Researcher: The target is the bacterial 16S rRNA methyltransferase RsmD: MRVVAGKFGGRPLKTLDGKITRPTTDKVKGAIFNMIGPFFDGGRVLDLFSGSGSLAIEAISRGMDEAVLVERNRQAQVIILENIKMTKSEQQFHLLKMDANKAIGVVSGQFDLVLLDPPYAKEEIVKNITELEEAGLLSEDVMLVCETDKAVDLPEEISNFGIWKQKTYGISKVTVYVR

The starting design is a 66-residue minibinder: MPTREQKILNLVHLHFLLLEQEPSPEEFEGMRQFMEQASDEILDRLEEVFEEELARQIEEEEEENQ

How does it sit?

Modeller: Every structure and outcome here is computed, not measured. The binder engages mainly through helices 1 and 3. Its L17, L54 and I58 surround the target's K27, whose charge pairs with binder E20 and E61. Helix 1 also reaches target A5, N34, P38 and F39, while helix 3 runs along target Y169 to I171.

Researcher: Does N10Y+E22W+L54D+I58D make it a weaker binder?

Modeller: Yes, it is predicted weaker, so the starting design stays. No reliable pose emerges. Binder L54 and I58 normally cover target K27, V28, A31 and Y169, where burying carboxylates is probably costly, though the other mutations may contribute.

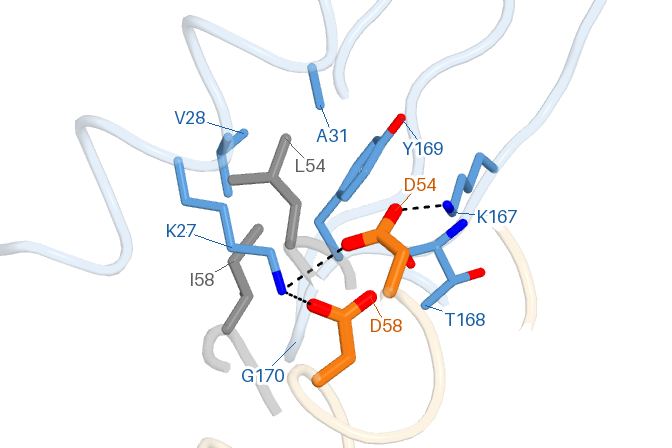
Binder mutations L54D and I58D, old side chains gray and new ones orange, with target residues including K27, V28, A31 and Y169 in blue. In every panel, a dashed line is a polar contact in that particular model; some don't hold up in repeat predictions, and the text doesn't count them.

Researcher: What's the effect of P2W+Q6M?

Modeller: Neutral, in the prediction, so neither is kept. Binder position 2 moves from target P38 to F39, which M6 touches as Q6 did. Extra hydrophobic bulk here seems to add little.

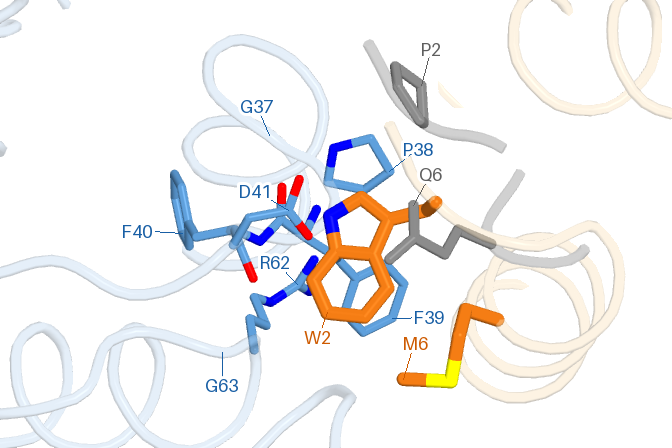
P2W and Q6M beside target P38 and F39.

Researcher: Does I42G+E51D weaken or strengthen binding?

Modeller: It strengthens predicted binding and becomes the current lead. On helix 3, the shorter D51 keeps the hydrogen bond to target Y169 and adds a salt bridge to target K167. That plausibly explains the gain, although G42, without a lasting contact, could act indirectly.

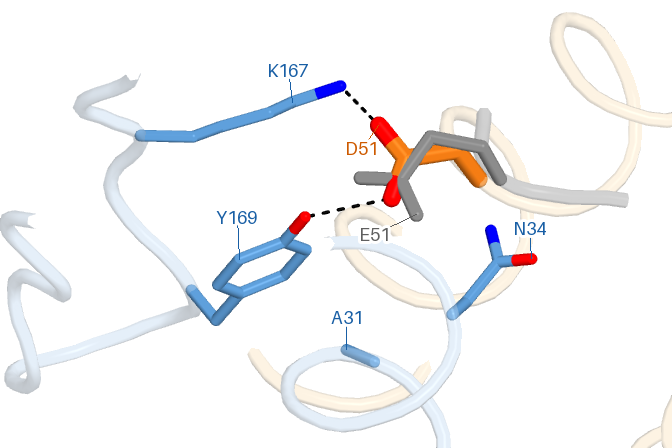
E51D with target N34, K167 and Y169.

Researcher: Is D51N+E61F a gain-of-affinity change?

Modeller: No, it reduces modelled affinity and is dropped. Neutral N51 leaves target K167 and Y169 for N34, while F61 trades a salt bridge with target K27 for packing against P23 and T24. Both lysines appear to prefer acidic partners.

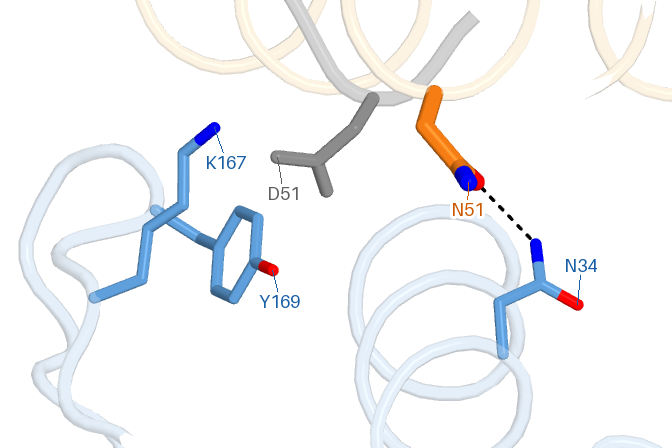
D51N among target N34, K167 and Y169.

Researcher: Does P2D+H13Y make it a weaker binder?

Modeller: No, a stronger one by prediction, and both mutations carry forward. On helix 1, Y13 keeps target A5 and also reaches F39, as does binder L9. D2 loses target P38, so the larger aromatic ring is the likelier contributor.

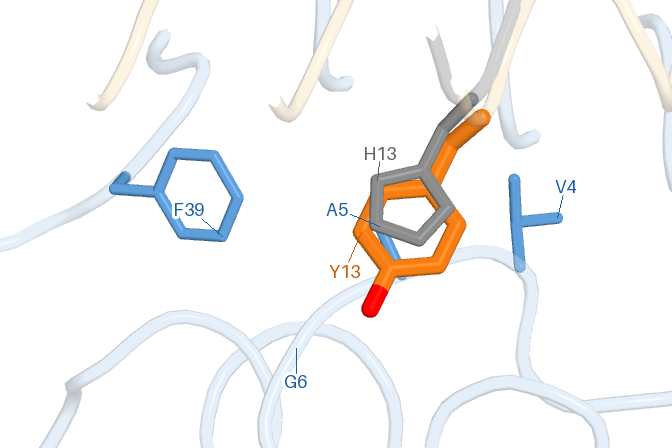
H13Y beside target A5 and F39.

Researcher: What's the effect of Y13I+E22W+E47Y+I58N?

Modeller: Strongly negative for predicted binding, so the current lead stands. N58 hydrogen-bonds to target T25 but gives up isoleucine's packing against K27, V28 and Y169. New contacts from binder W22 and Y47 apparently cannot compensate, though no single mutation can be blamed.

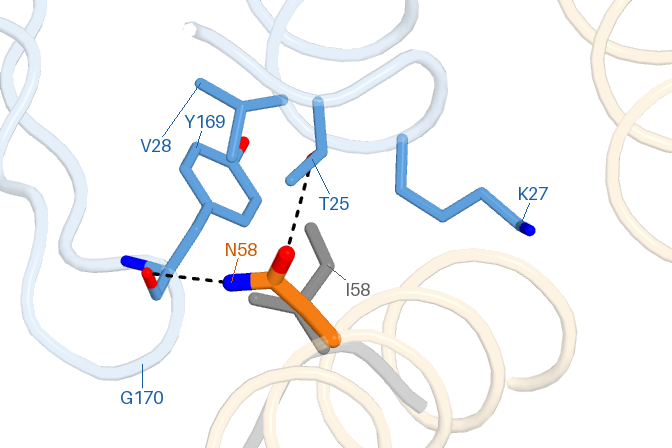
I58N with target T25, K27, V28 and Y169.

Researcher: Does Y13R+L14V+E22P+I58T weaken or strengthen binding?

Modeller: It greatly weakens computed binding and is discarded. R13 loses target F39, V14 only grazes target N34, P22 forfeits the salt bridge to target R2, and T58 misses target V28. Thinner packing on both helices is a plausible cause.

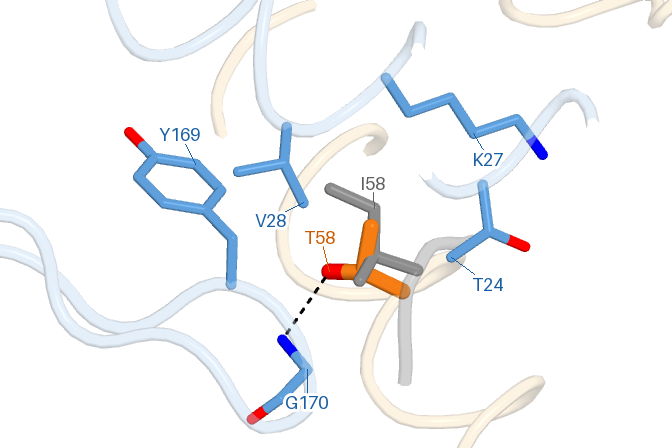
I58T with target K27, V28, Y169 and G170.

Researcher: Does L17D+E62R gain affinity?

Modeller: No, predicted affinity falls sharply, and neither is kept. With no dependable pose, I can only infer why. D17 puts an acid where leucine lay against target D26, inviting repulsion, and R62 reverses a charge that paired with target R22.

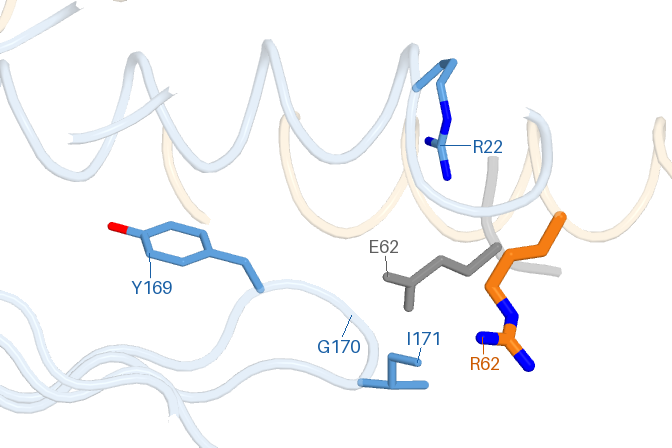
E62R with target R22, G170 and I171.

Researcher: Does E22Q+E47N make it a weaker binder?

Modeller: No, it is predicted far stronger and becomes the current lead. In the binder's loop, Q22 rests against target R2 without the former salt bridge. On helix 3, N47 hydrogen-bonds to target N34, which glutamate only brushed. Amides pair well, but these modest changes don't fully explain so large a gain.

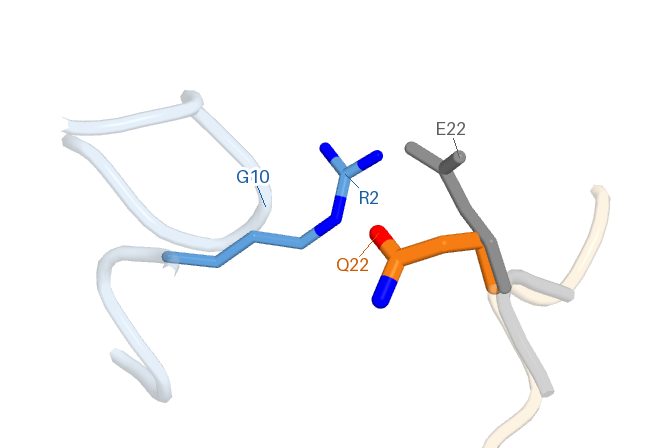
E22Q near target R2 and G10.

Researcher: What does F50Y+E64R do to binding?

Modeller: Neutral, as modelled, so the current lead stays. Neither helix 3 position holds a lasting target contact before or after.

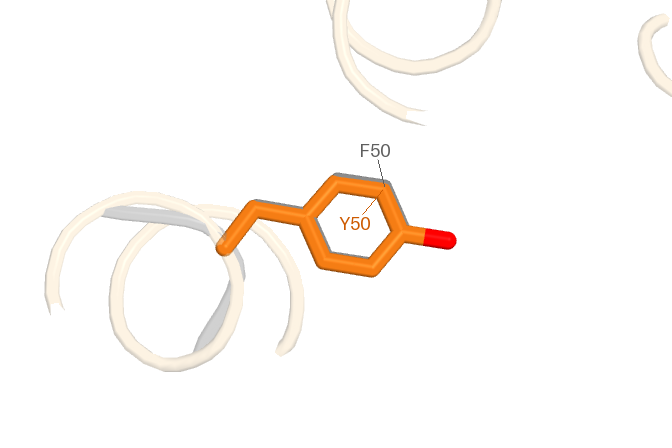
F50Y, with no target residue near enough to draw.

Researcher: Does D2P+V12T+Q21I+F34K weaken or strengthen binding?

Modeller: It strengthens predicted binding, and all four carry forward. The restored proline again lies against target P38. The other three make no persistent target contact, but indirect effects are possible, so proline cannot take sole credit.

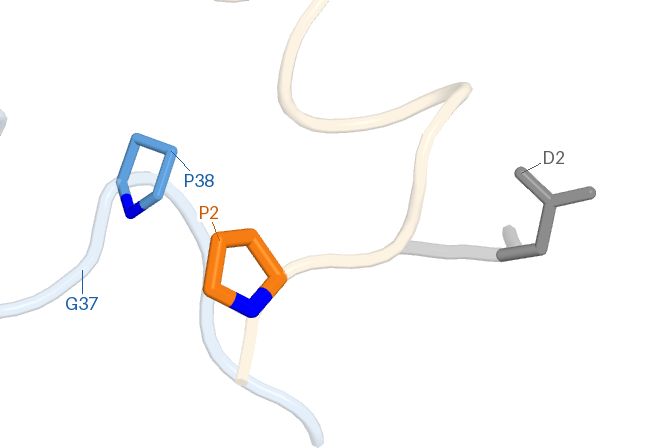
D2P near target G37 and P38, with the old binder laid onto the new pose.

Researcher: Is E52S+A55Y a gain-of-affinity variant?

Modeller: No, expected affinity drops, and it is set aside. S52 loses a salt bridge to target K167. Alanine sat snugly against target Y169, whereas Y55 only skims that strand, and binder D51 loses its hydrogen bond there. The ring may be too bulky.

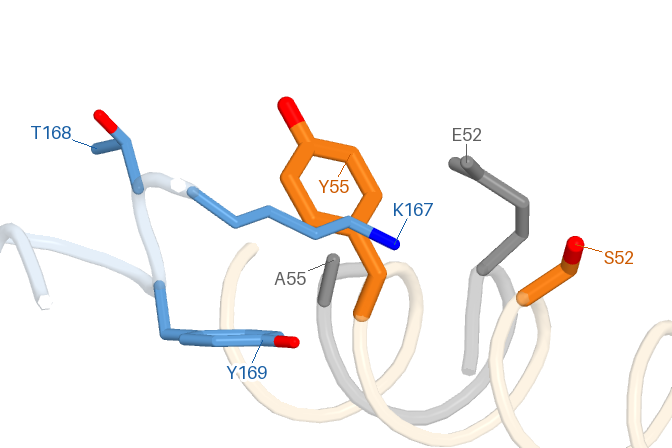
E52S and A55Y along target K167, T168 and Y169.

Researcher: Does Q6D+E61D make it a weaker binder?

Modeller: No, predicted binding is about unchanged, and the current lead remains. D6 still touches target F39. D61 loses a hydrogen bond to target T24 but keeps the K27 salt bridge, suggesting that charge matters more than length here.

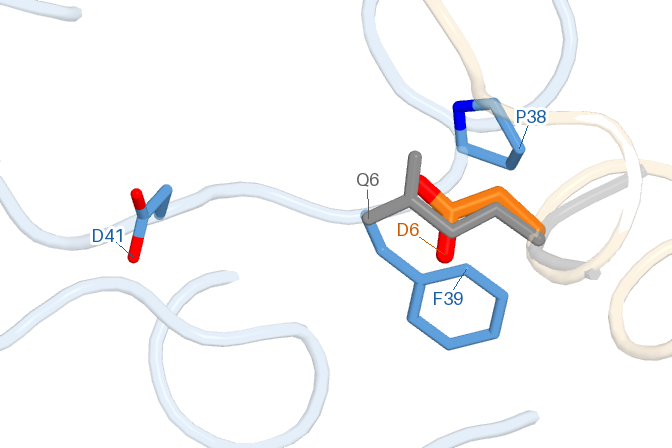
Q6D beside target P38, F39 and D41.

Researcher: What's the effect of L9V+E20T+Q57E+E62V?

Modeller: Negative, in the prediction, so none is kept. E57 gains a salt bridge to target K27, but T20 loses one. V62 still touches target I171, yet its side chain cannot hydrogen-bond to that backbone. Since V9 retains target F39, the lost polar contacts seem the likelier cause.

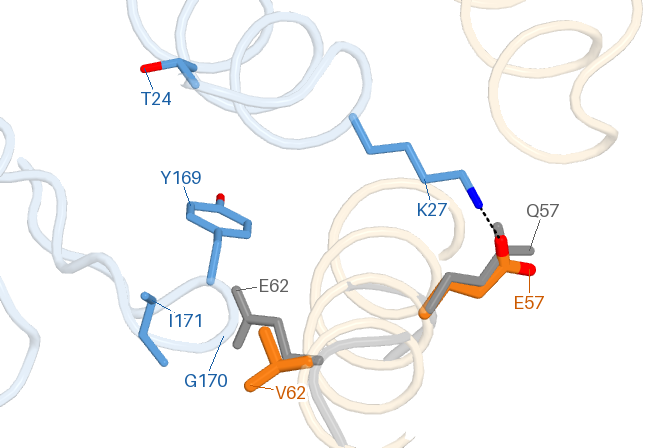
Q57E and E62V with target K27, G170 and I171.

Researcher: Does N10T+Y13F+I58T+E62N weaken or strengthen binding?

Modeller: It weakens modelled binding greatly and is dropped. T10 and N62 lose hydrogen bonds to target N34 and I171 respectively, and F13 loses target F39. T58 again misses target V28, and its hydrogen bond to the G170 backbone apparently cannot offset the combined losses.

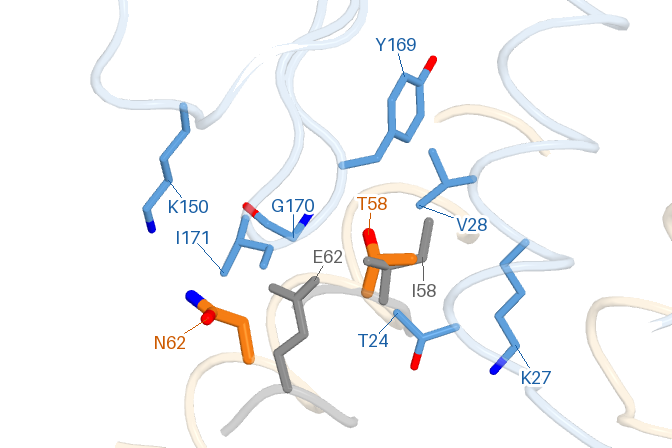
I58T and E62N with target V28, Y169, G170 and I171.

Researcher: Does P2F+Y13F+E20Y+I58M gain affinity?

Modeller: No, predicted affinity is much lower, and the current lead holds. M58 keeps isoleucine's partners, so the cause may lie elsewhere. Y20 exchanges the salt bridge with target K27 for a hydrogen bond to D26, and F13 again loses target F39, hinting that tyrosine's hydroxyl matters.

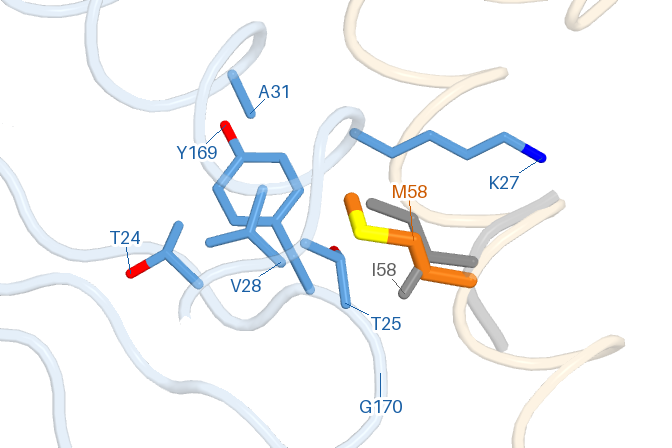
I58M among target K27, V28 and Y169.

Researcher: Which design is best overall?

Modeller: The one carrying V12T+H13Y+Q21I+E22Q+F34K+I42G+E47N+E51D, which has a confidently modelled interface and is predicted to bind far better than the start: MPTREQKILNLTYLHFLLLEIQPSPEEFEGMRQKMEQASDEGLDRLNEVFDEELARQIEEEEEENQ

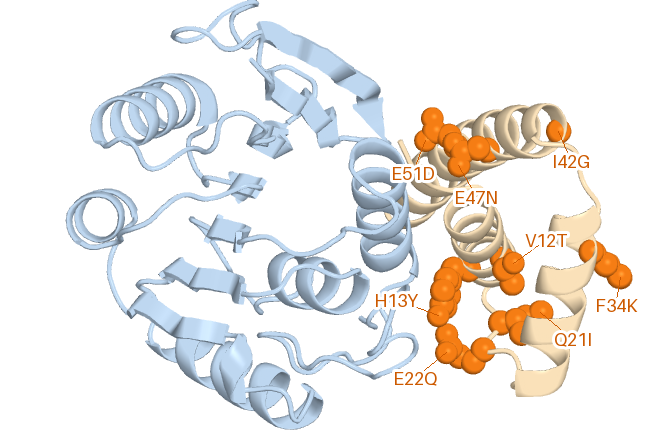
The final complex, target pale blue and binder pale orange, with side chains that differ from the start as orange spheres.

Researcher: What does this target want from a binder?

Modeller: The predictions favor a hydrophobic center edged with acids, though mutations came in groups, so each preference is an inference. Binder L17, L54 and I58 supply nonpolar packing around target K27, and a small A55 fits against target Y169. Acids at binder 20 and 61 pair with target K27, those at 51 and 52 with target K167, and binder E62 holds the target's I171 backbone.

Further out, they favor binder Y13 across target A5 and F39, binder P2 against target P38, and neutral amides: binder N10 and N47 for target N34, and Q22 for target R2. They disfavor polar or charged side chains in the hydrophobic center, bulk at binder 55, and removing or reversing the acids that face the target's K27, K167 and I171.